Q: What is the lysine in the middle of this site?

A: It sits on a helix of the target, a DNA-binding helix-turn-helix protein from Capnocytophaga, and meets an aspartate and an asparagine of the starting nanobody. A structure prediction model supplies every structure and outcome here, and none is measured.

Q: These are the sequences, numbered straight along each chain with no antibody scheme.

Target: MKKYTNLEEATEKVDSVLTKIRKLRLAQQLSCEQMGDILGVDTTTYRRIENGQHRLRVETLITIAKALGTTIYSLLEEPNISHTLAEG

Starting nanobody: QVQLQESGGGLVQAGGSLRLSCAASGSTSLIIAMDWDRQAPGKQRELVATIVDESNIEYADSVKGRFTISRDNAKNTVYLQMNSLKPEDTAVYYCNALVRISPGYYLDYWGQGTQVTVSS

Predicted starting complex, target first:
Amino acid sequence: MKKYTNLEEATEKVDSVLTKIRKLRLAQQLSCEQMGDILGVDTTTYRRIENGQHRLRVETLITIAKALGTTIYSLLEEPNISHTLAEG
Amino acid sequence: QVQLQESGGGLVQAGGSLRLSCAASGSTSLIIAMDWDRQAPGKQRELVATIVDESNIEYADSVKGRFTISRDNAKNTVYLQMNSLKPEDTAVYYCNALVRISPGYYLDYWGQGTQVTVSS
């Protein structure tokens, strides 16, 4: 299967989403076990999802967003870059 | 709106220490968590440490026991104390803040980055 990709950009975007998920989970004092229970997976599988070692399906992302009291739109929002650039 | 300003990077010998600072300004009461990320040339960004409060801190396995994240609420500043530095710690270090804009709506903000170079 031939591919060019924007797959690398998508992978970086997913990594950014996962760090946002981790921060939100920590802010709500939720364990990986509790997240696994919500998703119907074991703790190890959730941890691998959050660390980017397991595929993040859209259905899973929707469920995580609901569990964390947010939306997939908020999770996918581009970061605001306060350090842009003094590159003059 | 939140602005982040990192400082404290530099050149250090392996085994040495550095302390990074990230000063936050603007709507800082809306910040719910802060982290340090790093990116070495040609590599993907790596989460280094996250702090929500003194009881809710997580570290990447690669830095546990060597790095400590802390926060000075009076100064709205987060620190990363980096001890026992290794050449593989060489990277640009970025401060990041997760901000609650409204219930259920979160944005993150990034600083400019500060270079840390560890020589052998």
């Amino acid at each position: 299967m031939k591919k060019y990709t924007n797959l690398e950009e998508a992978t970086e975007k997913v990594d950014s989403v996962l760090t946002k998920i981790r921060k939100l989970r920590l802010a709500q004092q939720l364990s990986c076990e509790q997240m696994g229970d919500i998703l119907g997976v074991d703790t190890t599988t959730y941890r691998r999802i959050e660390n980017g070692q397991h595929r993040l399906r859209v259905e899973t992302l929707i469920t995580i967003a609901k569990a964390l009291g947010t939306t997939i739109y908020s999770l996918l929002e581009e970061p605001n870059i306060s350090h842009t650039l003094a590159e003059g | 709106q939140v602005q982040l300003q990192e400082s404290g990077g530099g050149l250090v010998q392996a085994g040495g220490s550095l302390r990074l600072s990230c000063a936050a300004s603007g709507s800082t009461s809306l910040i719910i968590a802060m982290d340090w990320d790093r990116q070495a040339p040609g590599k993907q960004r790596e989460l280094v440490a996250t702090i929500v409060d003194e009881s809710n801190i997580e570290y990447a396995d690669s830095v546990k026991g060597r790095f400590t994240i802390s926060r000075d609420n009076a100064k709205n500043t987060v620190y990363l104390q980096m001890n026992s530095l290794k050449p593989e710690d060489t990277a640009v270090y970025y401060c990041n803040a997760l901000v609650r804009i409204s219930p259920g709506y979160y944005l993150d903000y990034w600083g400019q980055g500060t270079q840390v170079t560890v020589s052998s």

Each mutant is compared with the baseline, the best design so far. Is there any binding penalty from D35->F in the nanobody's CDR1?

A: None; the prediction is a bonus. D35 forms a salt bridge with target K23, whereas F35 packs against that lysine, whose long hydrocarbon stem can suit a ring. The pose shifts: framework D37 takes over the salt bridge, I32 and A33 settle against target A27, and E58 loses its bridge to target R25. This becomes the baseline.

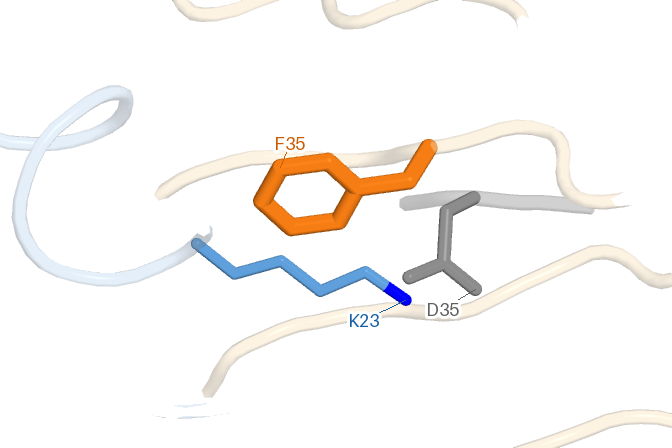
D35->F beside target K23, with the old side chain gray, the new one orange and target residues blue. Throughout, dashed lines are the polar contacts of just the one model drawn; some don't hold up in repeat predictions, and the text doesn't count them.

Q: Would N56->L in CDR2 hurt the grip on the target?

A: Yes, it is predicted to weaken binding. N56 both packs against and hydrogen-bonds to Q29, in a target loop. Leucine keeps only the packing, so the amide probably matters. N56 stays.

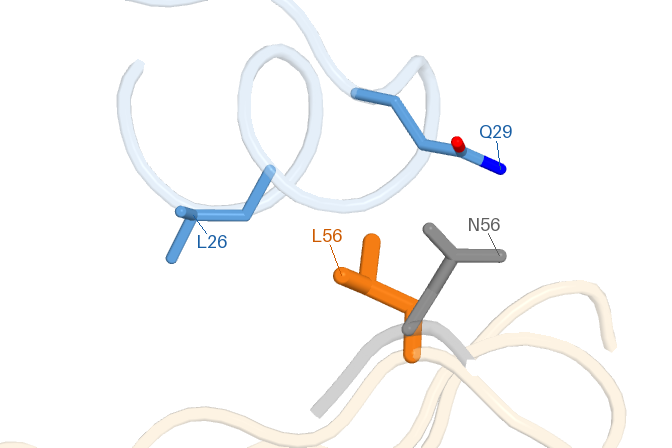
N56->L with target L26 and Q29.

Q: Does L107->Y in CDR3 leave binding unchanged?

A: No, predicted binding goes down. Both side chains lie against target E77, so the contacts offer no clear reason. L107 stays.

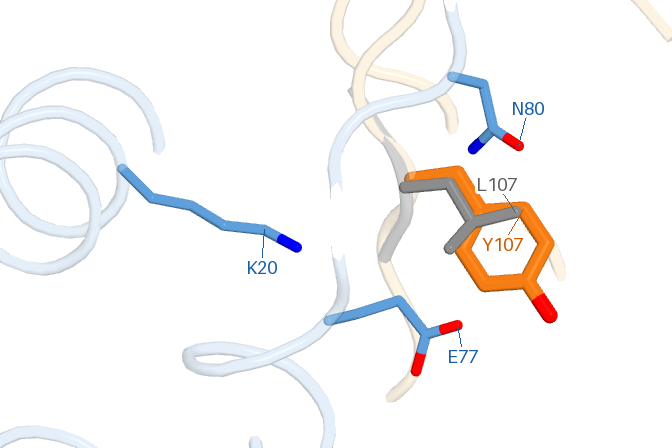
L107->Y with target K20, E77 and N80.

Q: Is a mutant with F35->L and D108->P, in CDR1 and CDR3, expected to keep, gain or lose binding?

A: It is likely to lose a great deal, and no reliable pose emerges. In the baseline, F35 packs on target K23, while D108 touches target P79 and pairs its backbone with target N80. Proline lacks a backbone NH and leucine is smaller than the ring, but neither can be singled out. Both are dropped.

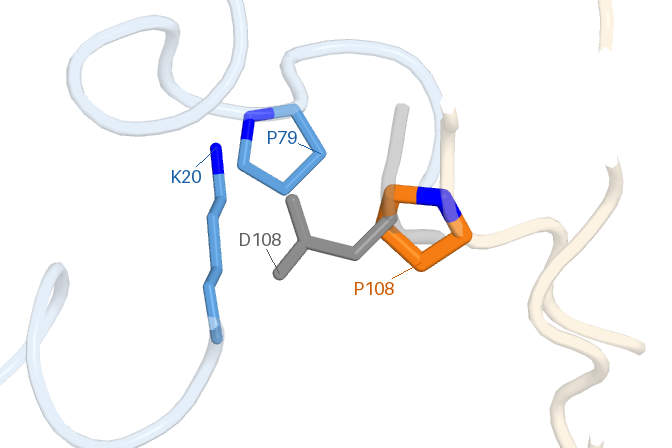
D108->P with target K20 and P79.

Q: Any penalty from Y106->R in CDR3?

A: Yes, a large predicted one, with no dependable pose. Y106 packs on target L24 and T70 and makes hydrogen bonds involving backbone with target K20 and S74. A flexible, charged arginine presumably suits this partly hydrophobic spot poorly. Y106 stays.

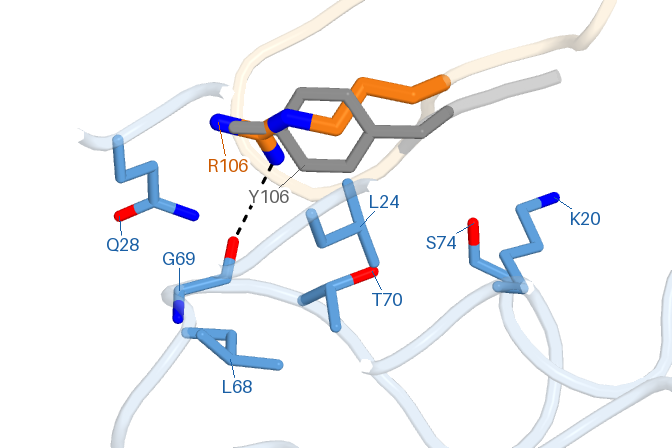
Y106->R with target K20, L24, T70, S74 and their neighbors.

Q: Would Y109->R, further along CDR3, hurt the grip?

A: Yes, modelled binding weakens. Y109 rests on target N80, but arginine finds no lasting partner. Backbone hydrogen bonds also disappear, from D108 and W110 to target N80 and from L4 to target S82, suggesting that the ring steadies this stretch. Y109 stays.

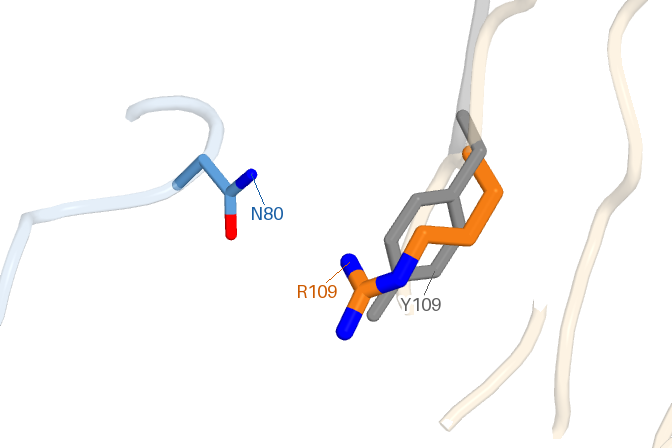
Y109->R with target N80.

Q: Do L30->S in CDR1 and L98->M in CDR3 together leave binding unchanged?

A: No, predicted binding goes up. Position 30 has no stable target contact before or after. L98 packs on target L24, while the longer, more flexible methionine also reaches target K23, and V52 gains contact with target Q29. Methionine's reach is a plausible explanation, but neither mutation is tested alone. Both join the baseline.

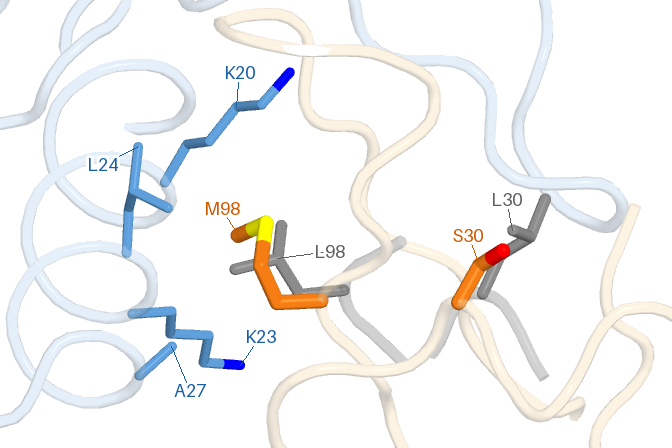
L98->M and L30->S, with target K20, K23, L24 and A27.

Q: Should the reversal F35->D keep, gain or lose binding?

A: It is likely to lose heavily. F35 now packs on target K23 and L26. Aspartate regains its salt bridge to the lysine but gives up the leucine, and D37 loses its own bridge. E58 pairs with target R25 again, without a rescue. The site seems to prefer a ring here, with the charge supplied by D37. F35 stays.

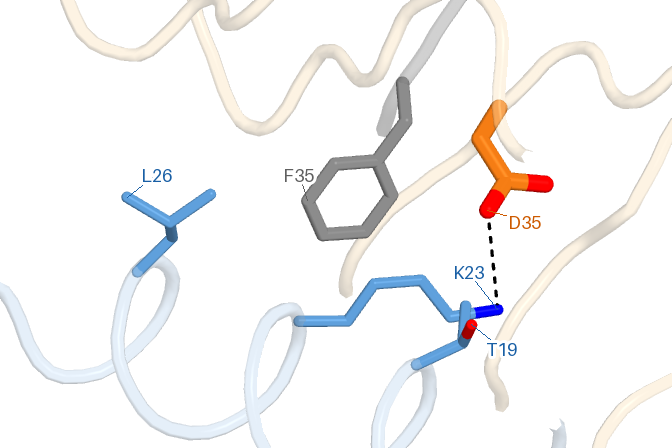
F35->D with target T19, K23 and L26.

Q: Any penalty from Y106->L?

A: Yes, a large one in the prediction. Leucine keeps the packing on target L24 and the backbone hydrogen bond to target S74, but loses tyrosine's contacts with target T70 and K20. Hydrophobicity alone seems insufficient, so the ring's size or its hydroxyl may matter. Y106 stays.

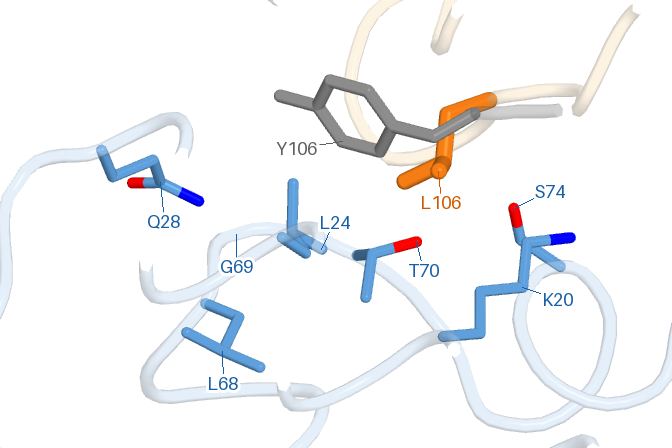
Y106->L with target K20, L24, T70, S74 and their neighbors.

Q: Would Y106->L combined with L107->F hurt the grip?

A: Yes, binding is expected to weaken, though less than with Y106->L alone. L106 now reaches target T70 as well as L24, but still lacks the bond to target K20. F107 only grazes target E77, where leucine packs. R100 gains a hydrogen bond to the backbone of target G69, while G104 and Y105 lose contacts. Neither mutation is kept.

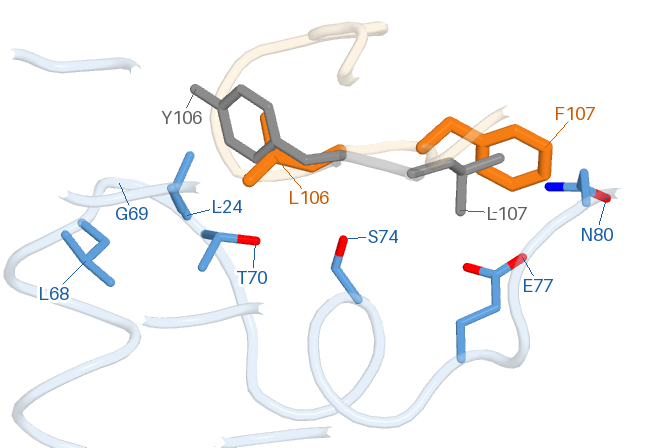
Y106->L and L107->F with target L24, T70, S74, E77 and their neighbors.

Q: Does D108->L leave binding unchanged?

A: No, computed binding goes up. In this baseline, D108 merely brushes target K20 and the stretch from E77 to N80. Leucine packs on target K23, and Y109 gains contact with target P79. A loosely engaged charge apparently offers less than a nonpolar side chain against the lysine's stem. L108 joins the baseline.

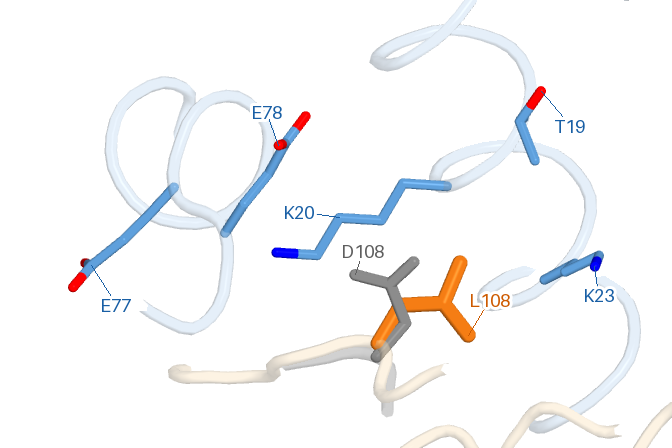
D108->L with target T19, K20, K23, E77 and E78.

Q: Is L108->Q expected to keep, gain or lose binding?

A: It is likely to lose. Glutamine leaves target K23 for K20 and P79, and pairs its backbone with target N80. L4 regains its bond to target S82, but F35 loses target L26, and L107 and Y109 lose target P79. The added hydrogen bonds seem not to repay the lost packing. L108 stays.

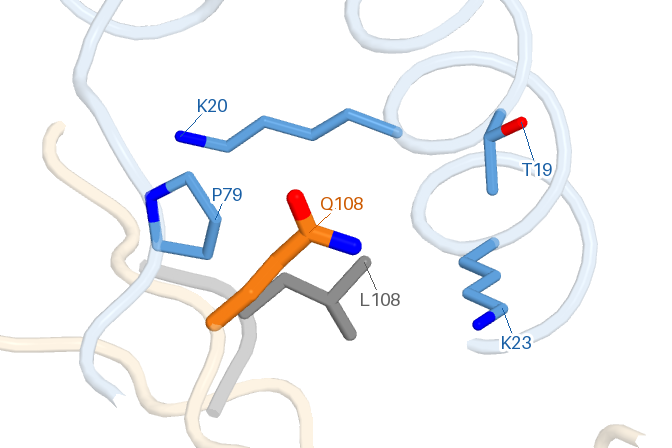
L108->Q with target T19, K20, K23 and P79.

Q: Any penalty from V52->L in CDR2 together with M98->E?

A: Yes, a large predicted penalty. L52 touches target A27 and Q29, as valine does. E98 keeps target L24, trades K23 for A27 and hydrogen-bonds to target Q28. The pose shifts, pulling N56 off target Q29 and F35 off target L26. Placing a charge against hydrophobic residues may be costly, but the two mutations cannot be separated. Both are dropped.

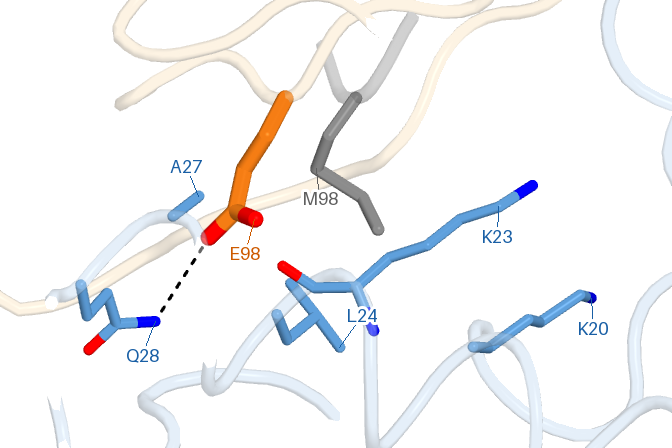
M98->E with target K20, K23, L24, A27 and Q28.

Q: Would V52->I with N96->R in CDR3 hurt the grip?

A: Yes, predicted binding weakens sharply, and no trustworthy pose remains. V52 packs on target A27 and Q29, and N96 hydrogen-bonds to target K23. Arginine might repel that lysine, or isoleucine might crowd its neighbors; the pair does not tell us which. Neither is kept.

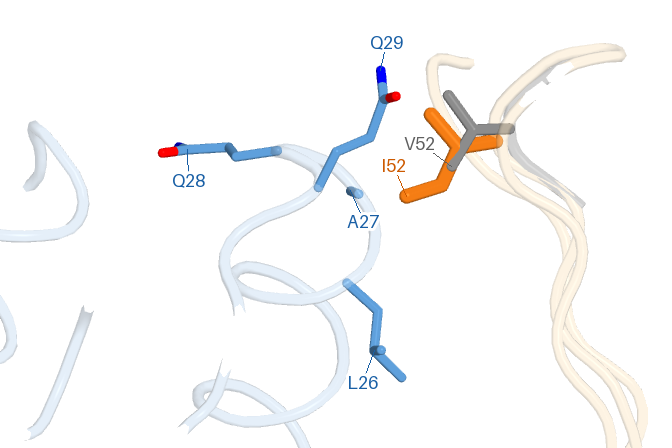
V52->I laid onto the baseline's pose, with target L26, A27, Q28 and Q29.

Q: Does L107->I leave binding unchanged?

A: Yes, about unchanged in the prediction. Leucine lies along target E77, E78 and P79, and isoleucine keeps E77 and P79. A similarly sized aliphatic side chain seems to serve as well. L107 stays.

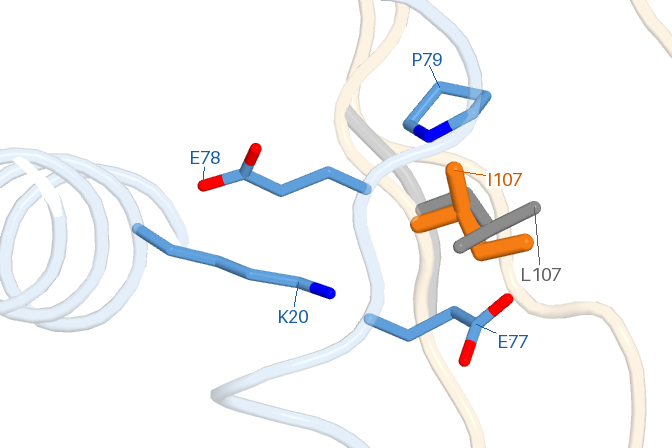
L107->I with target K20, E77, E78 and P79.

Q: Should Y105->K in CDR3 keep, gain or lose binding?

A: It is likely to keep it. Y105 packs on target S74 and E77 and hydrogen-bonds to the glutamate. Lysine replaces these contacts with a salt bridge to target E77, apparently an even trade. Y105 stays.

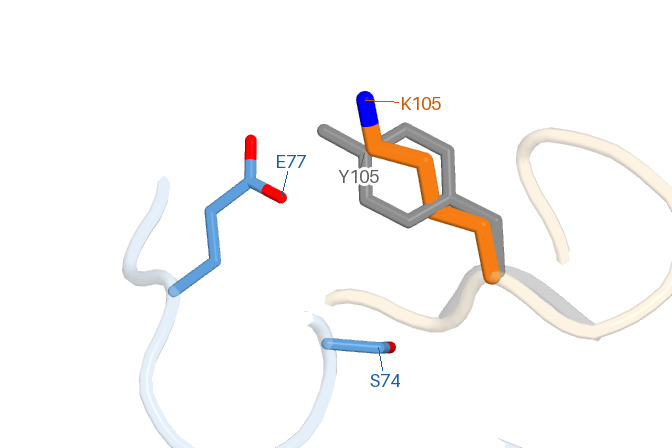
Y105->K with target S74 and E77.

Q: Which design comes out best overall?

A: The one carrying L30->S, D35->F, L98->M and D108->L. It is predicted to bind far better than the starting nanobody, with a confidently modelled interface.

Its sequence: QVQLQESGGGLVQAGGSLRLSCAASGSTSSIIAMFWDRQAPGKQRELVATIVDESNIEYADSVKGRFTISRDNAKNTVYLQMNSLKPEDTAVYYCNAMVRISPGYYLLYWGQGTQVTVSS

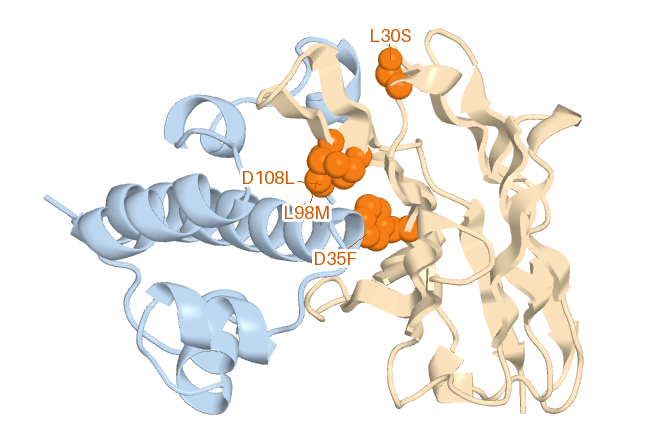
The final complex, with the target pale blue, the nanobody pale orange and side chains that differ from the start as orange spheres.

Q: What does this target want from a binder?

A: The predictions favor surrounding target K23 with nonpolar side chains, here F35, M98 and L108, while D37 and N96 meet its charged tip. They favor tyrosine at 106 against target L24 and T70, an amide at 56 for target Q29, and tyrosine over arginine at 109. Beside target E77, position 107 accepts leucine or isoleucine, and 105 accepts tyrosine or lysine.

They disfavor aspartate at 35, aspartate or glutamine at 108, arginine or leucine at 106, and tyrosine at 107. Proline at 108, glutamate at 98, arginine at 96, leucine at 35 and larger residues at 52 are suspect, but appear only in paired mutations. At this site, an extra salt bridge or hydrogen bond is not predicted to help when it costs nonpolar packing around the lysine.